# Design review of a minibinder against the Corynebacterium UPF0102 protein IM764_09075

The binder covers a helical face of IM764_09075, a UPF0102 protein from Corynebacterium, together with the strand and loop residues beside it. This surface mixes nonpolar side chains, including leucine, methionine, valine and phenylalanine, with small polar residues and several arginines. The binder is a 67-residue minibinder with three helices.

Target sequence: MTTRHLGNAGEDMAVAYLTTLGWTILERNYTCRYGELDIVALPDNQRADVLAFIEVKYRARTFFGTGLEAVTVTKQRKVSLAATHWMSERRKQLDAAGAHRPHVRFDVMDIGPAGVRDHVMGAW

Starting binder sequence: MSEIKKKLEKYAEEDHGEEIEKNLDGLYNIILDLAEKFGIKLEDKDEFIDVAFDVFQEFFEKEEKKQ

The two are predicted to dock like this:
């Protein structure tokens, strides 16, 4: 089993969790030359004023006292550039959803075997 | 688009590029603002956005190499 397959299982859990909360999932596993995006979602599809770009961290275990590792500045930069590129490519989809000039937010979700452990909104 | 690219490069080189790099979450909206400022027609907007993104990305890569 590859790291990618484990990541997909964690992402499936993240999507299920967000969908239960009523979030709209716009994209999964987007890749461009500038970086990658795990999940793109609208927290409130009736008020499309926030567009969330969500990094999914799957960890089978946590050691006592260890927390979720911060996303590096280099990764933050790549995610931000990929997000801008995604918004350019999906501009019509965003406009149709009423998200013409959305407030961009970057989240981190910590996923374990039992499901979502934490969802840090606006992690950077 | 050659003249527009030069305007974008000048905009990035003047203090704006460094400020934008610190606040990348607003880059898409800044590019839209520039389209309005430069009077970019609706039919050219997609191309403008692509060009602007490339100009800023090249600026950021240049600044990264200085580290």
């Amino acid at each position: 089993m590859t790291t990618r397959h484990l990541g997909n299982a964690g992402e499936d859990m993240a999507v299920a969790y967000l969908t239960t909360l009523g979030w709209t999932i716009l994209e999964r596993n987007y890749t461009c030359r500038y970086g990658e995006l795990d999940i793109v979602a609208l927290p409130d599809n009736q008020r499309a004023d926030v567009l969330a770009f969500i990094e999914v961290k799957y960890r089978a275990r946590t050691f006592f006292g260890t927390g979720l590792e911060a996303v590096t500045v280099t990764k933050q930069r790549k995610v931000s550039l990929a997000a801008t590129h995604w918004m350019s490519e999906r501009r019509k989809q965003l406009d149709a959803a009423g998200a013409h000039r959305p407030h961009v937010r970057f989240d981190v979700m910590d996923i374990g075997p039992a499901g979502v452990r934490d969802h840090v909104m606006g992690a950077w | 688009m050659s003249e527009i690219k030069k305007k974008l490069e000048k905009y990035a080189e003047e203090d704006h590029g460094e400020e934008i790099e610190k606040n990348l979450d607003g880059l898409y909206n800044i590019i839209l603002d520039l389209a309005e400022k430069f009077g970019i027609k609706l039919e050219d907007k997609d191309e403008f956005i692509d060009v602007a993104f490339d100009v800023f990305q090249e600026f950021f890569e240049k600044e990264e190499k200085k580290q």

All structures and binding outcomes here are computed predictions, not laboratory measurements. Each variant is built on and compared with the working design, the best design up to that point, which at first is the starting sequence.

## 1. Q57V

Gln57, in the binder's third helix, rests against target Tyr34. If Q57V were made, binding would probably be severely compromised.

The variant has no reliable predicted placement on the target. Valine is shorter than glutamine and less favorable in a helix, so it may fall short of Tyr34 or unsettle the backbone. Gln57 stays.

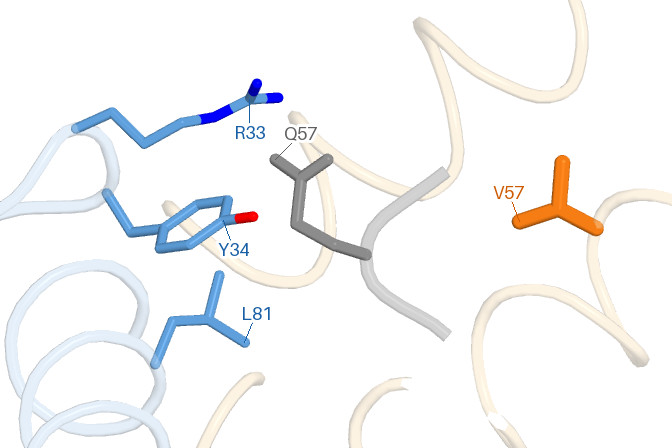
Q57V laid onto the earlier design's pose, with the old side chain gray, the new one orange, and target Arg33, Tyr34 and Leu81 blue. The close-ups each come from a single predicted structure, whose polar contacts are dashed; the text follows the consensus of the predictions, so the two can differ.

## 2. I49Y

Binder Ile49, also in the third helix, lies against target Arg91. For the I49Y variant, predicted binding deteriorates sharply.

No dependable bound arrangement emerges. One possibility is that the long tyrosine ring cannot fit the space that isoleucine occupies. The edit is dropped.

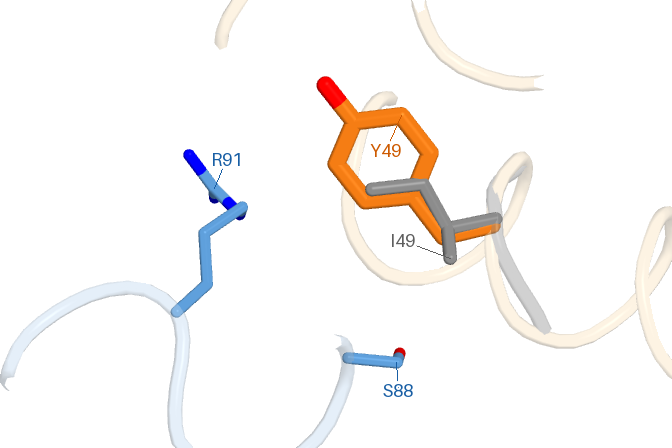
I49Y laid onto the earlier design's pose, beside target Ser88 and Arg91.

## 3. D25F

Asp25, in the loop between the binder's first two helices, touches target Phe106. Compared with the working design, the binder carrying D25F shows a loss of predicted affinity.

Its position on the target is uncertain. Pairing two aromatic rings is chemically reasonable, but this loop site may lack room for a large side chain. Asp25 is kept.

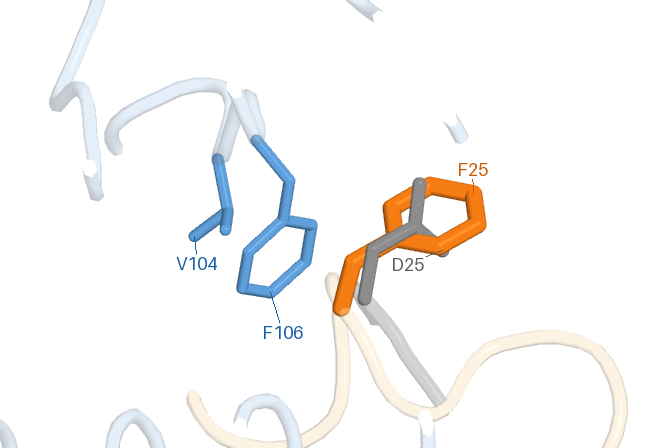
D25F with target Val104 and Phe106.

## 4. E36K

Glu36, in the binder's second helix, only grazes target Arg101. The modelled grip of the E36K variant neither tightens nor loosens appreciably.

Lys36 makes no lasting target contact. Elsewhere, binder Asp54 gains a salt bridge to target Arg33, while binder Leu32 leaves Arg101. These changes may offset each other, or position 36 may be too peripheral to matter here. The edit is not carried forward.

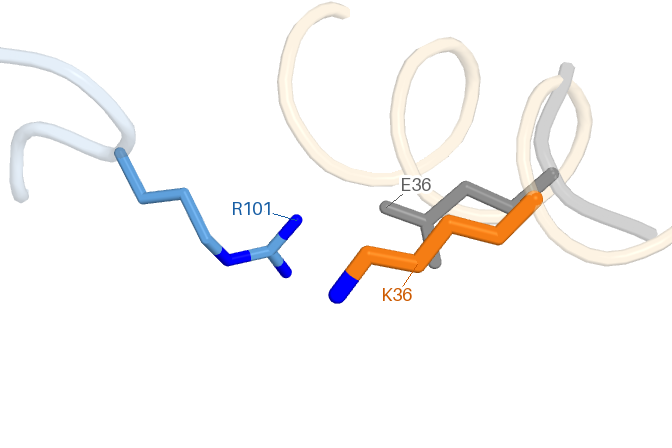
E36K with target Arg101.

## 5. E21L, D25P and L42S

In the binder, first-helix Glu21 lies against target Arg77 and forms a salt bridge with it, Asp25 touches target Phe106, and third-helix Leu42 has no stable target contact. Evaluated together, E21L, D25P and L42S greatly help predicted binding.

Leu21 still touches Arg77, without the charge pairing. Pro25 meets target Val104 as well as Phe106, and Ser42 stays clear of the interface. Proline plausibly stiffens the loop while presenting a compact nonpolar surface, although no single edit can take the credit. This variant becomes the working design.

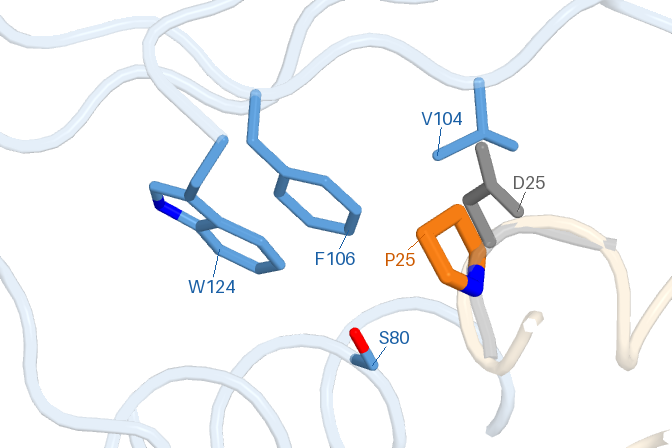
D25P with target Ser80, Val104, Phe106 and Trp124.

## 6. P25W

Binder Pro25 now sits against target Val104 and Phe106. If P25W were made, binding would be expected to suffer badly.

Trp25 keeps the Phe106 contact but loses Val104. Together with D25F, this suggests that a compact shape or a constrained backbone matters more here than a large hydrophobic surface. Pro25 stays.

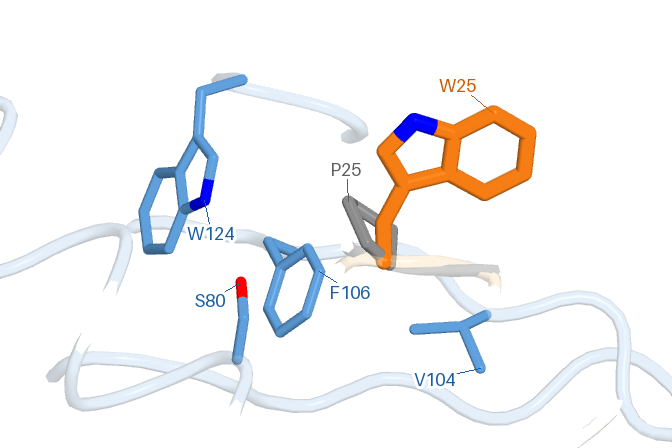
P25W with target Ser80, Val104, Phe106 and Trp124.

## 7. D33N, F53Y and E64R

Asp33, in the binder's second helix, forms a salt bridge with target Arg101. In the third helix, Phe53 nestles among target Tyr34, Leu81, Thr84 and His85, and Glu64 pairs with target Arg77. For the variant with D33N, F53Y and E64R, predicted binding deteriorates steeply.

No trustworthy complex is obtained. The edits neutralize one arginine partner, reverse the charge of another and add a hydroxyl at a packed site. Any of these could contribute, and none is kept.

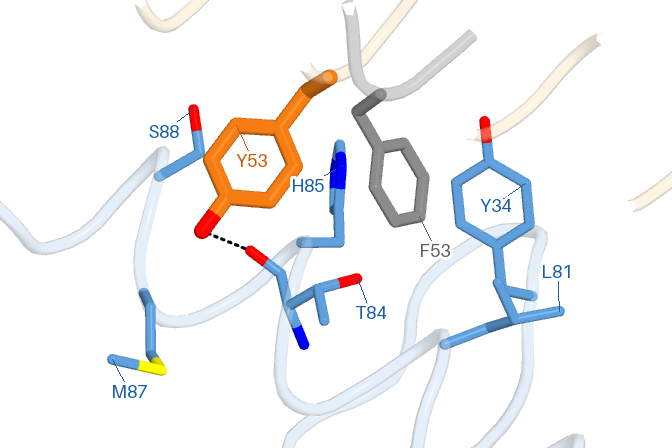
F53Y among target Tyr34, Leu81, Thr84 and His85.

## 8. Y28S, I49E and E64K

Tyr28, in the binder's second helix, contacts target Met87 and Arg91. Binder Ile49 touches target Ser88 and Arg91, and binder Glu64 pairs with target Arg77. Relative to the working design, the binder carrying Y28S, I49E and E64K shows a large loss of computed affinity.

It cannot be placed with confidence. Removing a ring, charging a packing residue and setting lysine near arginine are all plausible costs, but their shares cannot be separated. All three edits are dropped.

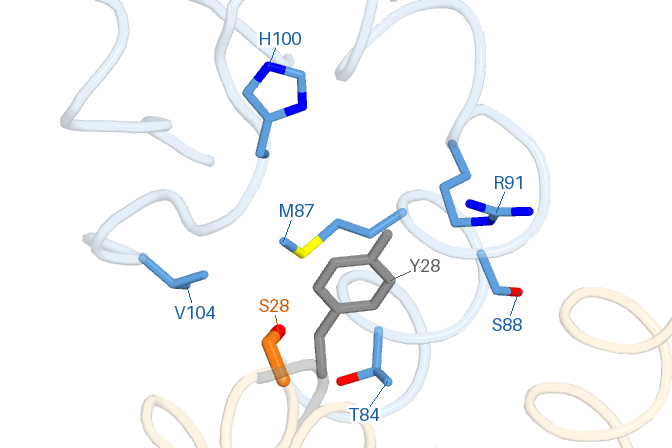
Y28S laid onto the earlier design's pose, near target Thr84, Met87, Ser88 and Arg91.

## 9. L21I

Binder Leu21 leans on target Arg77. The predicted grip of the L21I variant tightens.

Ile21 itself only brushes Arg77, while binder Phe60 gains contact with that arginine. The different branching may let Arg77 settle against the aromatic ring, which would make the benefit indirect. L21I joins the working design.

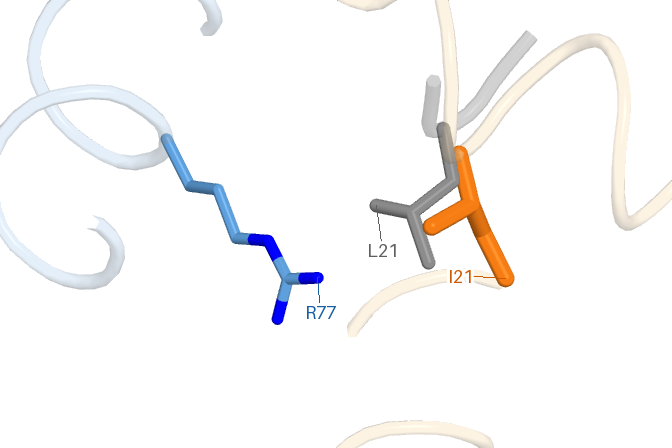
L21I with target Arg77.

## 10. Y28I

In the working design, Tyr28 lies against target Met87, Arg91 and Pro102. On evaluation, Y28I greatly hurts predicted binding.

The binder shifts, and Ile28 meets target Ser80, Thr84, Met87 and Phe106. Binder Leu32 moves from target Arg101 to Thr84 and Met87, while binder Leu24 and Leu27 lose target Arg77 and Thr84, respectively. Tyrosine may help set the binder's orientation, and the new contacts apparently do not compensate. Tyr28 stays.

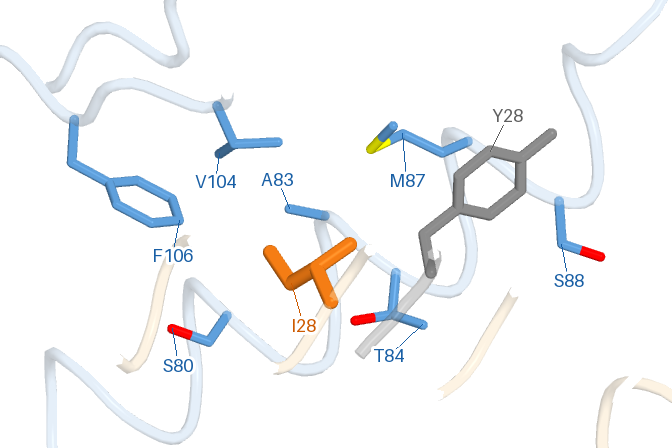
Y28I with target Ser80, Thr84, Met87 and Phe106.

## 11. D46E

Asp46, in the binder's third helix, forms a salt bridge with target Arg91. If D46E were made, binding would probably be compromised.

In the model, Glu46 hardly meets Arg91, and binder Lys45 and Ile49 lose contact with target Arg91 and Ser88, respectively. The charge is unchanged, so the extra methylene likely misplaces the carboxylate. Asp46 is retained.

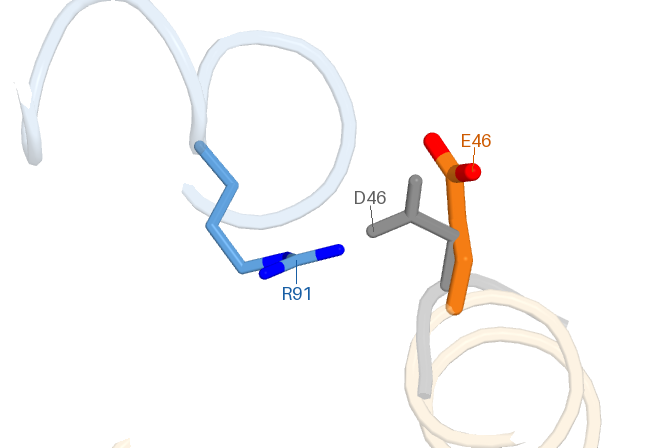
D46E with target Arg91.

## 12. F53Y

Binder Phe53 is surrounded by target Tyr34, Leu81, Thr84 and His85. For the variant with F53Y alone, predicted binding deteriorates sharply.

Tyr53 keeps Thr84 and His85 and hydrogen-bonds to the His85 backbone, but loses Tyr34 and Leu81. Accommodating the hydroxyl seems to cost more in packing than the new bond returns. This edit could explain much of variant 7, and it is again dropped.

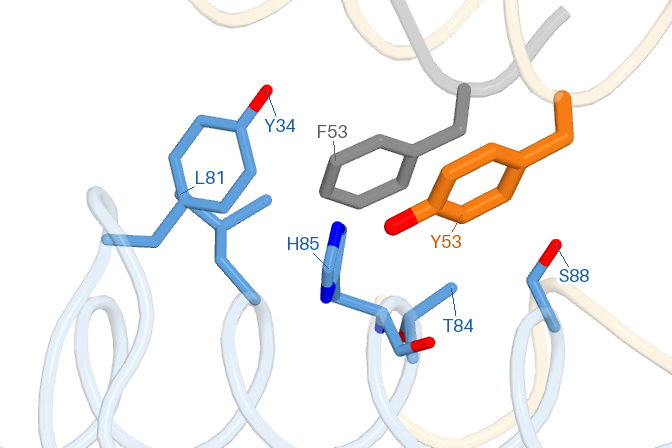
F53Y with target Tyr34, Leu81, Thr84, His85 and Ser88.

## 13. L24T

Leu24, in the binder's loop, rests on target Arg77. Compared with the working design, the binder carrying L24T shows a large loss of predicted affinity.

Thr24 touches target Ser80 instead. Binder Tyr28 trades target Arg91 for Ser88, which binder Ile49 no longer contacts. The shorter, more polar threonine probably cannot replace leucine along the arginine's hydrocarbon stem. Leu24 stays.

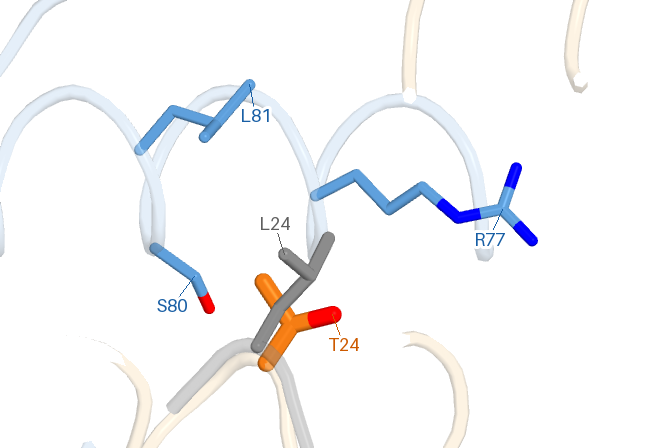
L24T with target Arg77, Ser80 and Leu81.

## 14. Y28D

Binder Tyr28 spans target Met87, Arg91 and Pro102. The modelled grip of the Y28D variant loosens drastically.

No convincing bound position is found. Even with an arginine nearby, aspartate is probably too short and too costly to strip of water beside methionine and proline. The working design is unchanged.

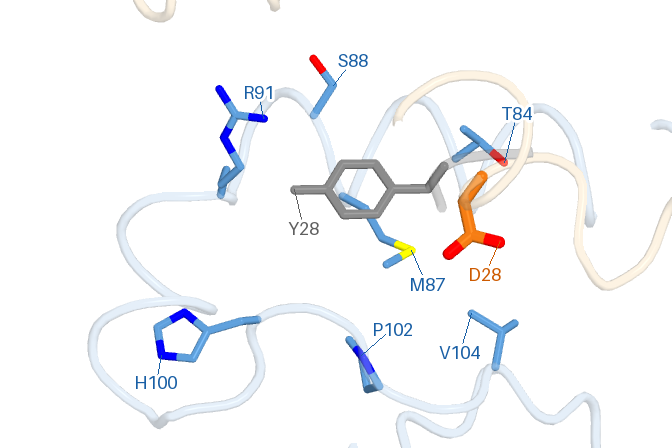
Y28D with target Met87, Arg91, Pro102 and their neighbors.

## 15. D33E

Binder Asp33 pairs with target Arg101. Evaluated alone, D33E hurts predicted binding.

Glu33 makes only glancing contact with Arg101, and a new hydrogen bond from binder Asp50 to target Ser88 evidently does not make up for the lost salt bridge. As at binder position 46, the acid's length appears to matter. Asp33 is kept.

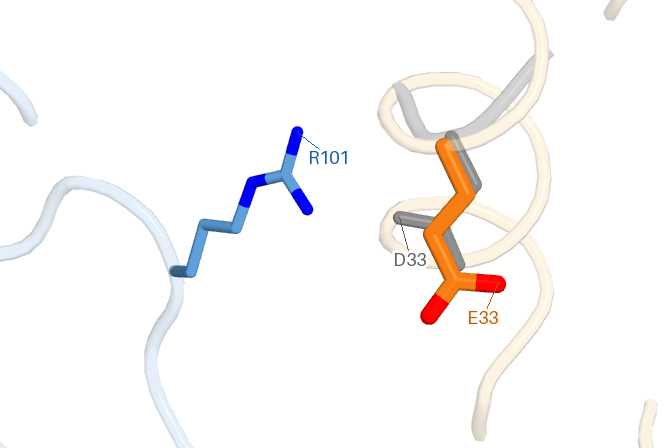
D33E with target Arg101.

## 16. L24E, Y28F and N29W

Binder Leu24 touches target Arg77, and binder Tyr28 touches target Met87, Arg91 and Pro102. Its neighbor Asn29 lies against target Arg101 and hydrogen-bonds to the Pro102 backbone. If L24E, Y28F and N29W were made together, predicted binding would be severely compromised.

The binder shifts, leaving Glu24 without a steady partner. Phe28 moves onto target Ser80, Thr84, Val104 and Phe106 while keeping Met87. Trp29 touches Met87, Arg101 and Pro102 and preserves the backbone hydrogen bond. The movement resembles that with Y28I, but the loss cannot be assigned to one edit. None is carried forward.

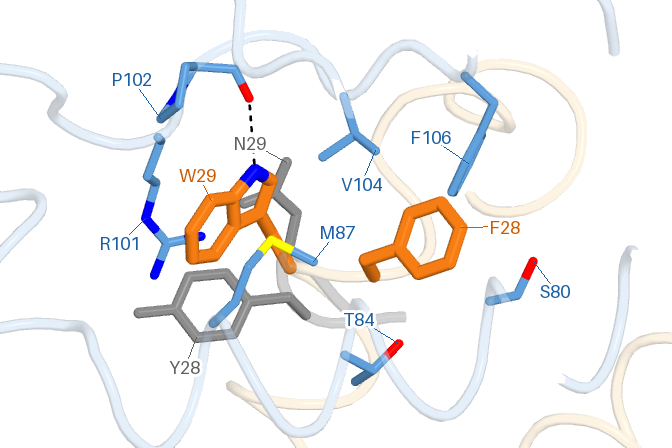
Y28F and N29W with target Thr84, Met87, Arg101, Pro102 and Phe106.

## 17. F53L

Binder Phe53 occupies the site lined by target Tyr34, Leu81, Thr84 and His85. For the F53L variant, predicted binding improves greatly.

Leu53 keeps all these partners, and binder Leu24 gains target Gln76, Ser80 and Trp124. Binder Leu27 loses Thr84, while binder Tyr28 and Ile49 lose target Arg91. A smaller nonpolar residue may let the binder settle so that its loop fits more closely, which agrees with the cost of the larger tyrosine. F53L joins the working design.

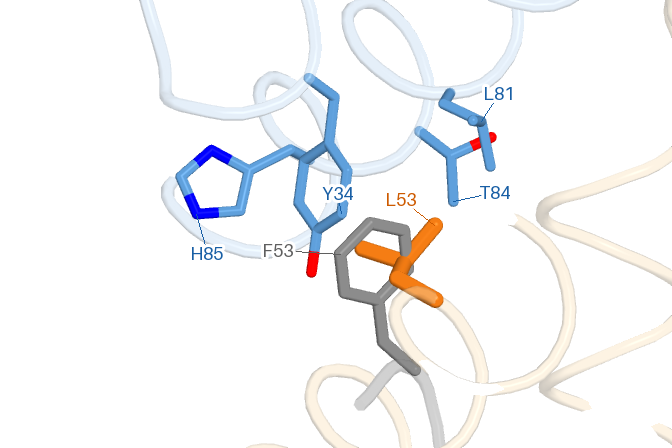
F53L with target Tyr34, Leu81, Thr84 and His85.

## 18. F60E

Phe60, in the binder's third helix, covers target Arg77 and Leu81. Against the working design, the binder carrying F60E shows a large loss of computed affinity.

Glu60 touches Arg77 without forming a salt bridge and gives up Leu81. This spot appears to need nonpolar cover more than an opposite charge. Phe60 stays.

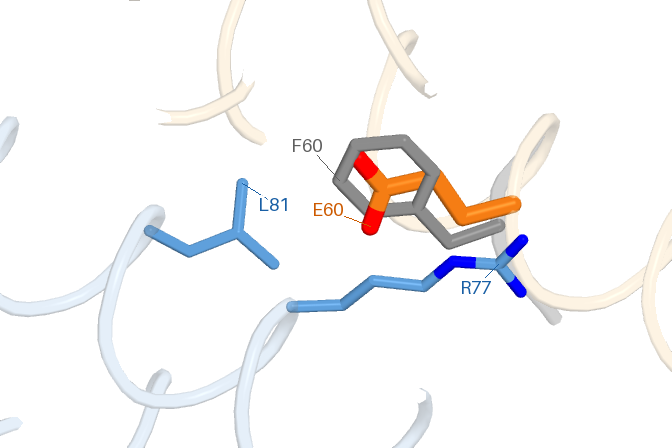
F60E with target Arg77 and Leu81.

## The resulting design

Variant 17 is the best design overall and is predicted to bind far better than the start. It differs from the starting sequence by E21I, D25P, L42S and F53L.

Final binder sequence: MSEIKKKLEKYAEEDHGEEIIKNLPGLYNIILDLAEKFGIKSEDKDEFIDVALDVFQEFFEKEEKKQ

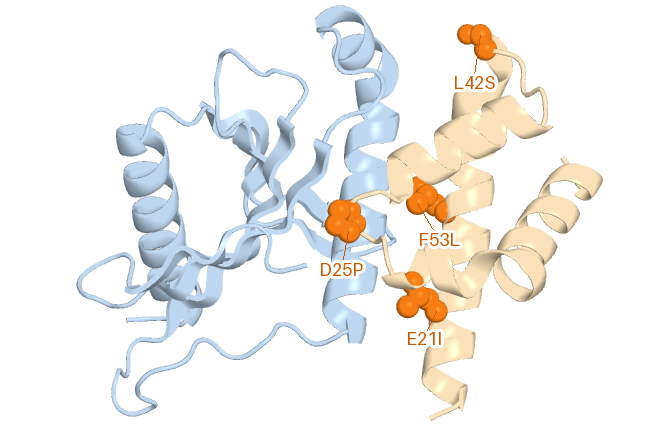
The whole final complex, with the target pale blue, the binder pale orange and the side chains that differ from the start as orange spheres.

## What this target wants from a binder

The predictions favor closely sized nonpolar side chains at the heart of the interface. Leucine at binder position 53 suits target Tyr34, Leu81, Thr84 and His85 much better than phenylalanine or tyrosine. Around target Arg77, they favor binder Leu24 and Phe60, with isoleucine over leucine at position 21. Binder Pro25 fits against target Val104, Phe106 and Trp124, where large aromatics fare poorly. Binder position 28 prefers tyrosine, against target Met87 and Pro102, although serine and phenylalanine are tested there only alongside other edits.

Around this core, the predictions favor binder Asp33 and Asp46 as partners for target Arg101 and Arg91, along with binder Ile49 beside target Ser88 and binder Gln57 beside target Tyr34. The final model also links binder Asn29 to the target's Pro102 backbone, and binder Asp54 and Glu64 to target Arg33 and Arg77, though no variant isolates their worth.

The changes to avoid, according to the predictions, are added bulk at binder positions 25, 49 and 53, longer acids at 33 and 46, and short polar or acidic replacements at 24, 28 and 60. A nearby target arginine does not by itself call for an acid, because its side chain also offers a surface for nonpolar packing.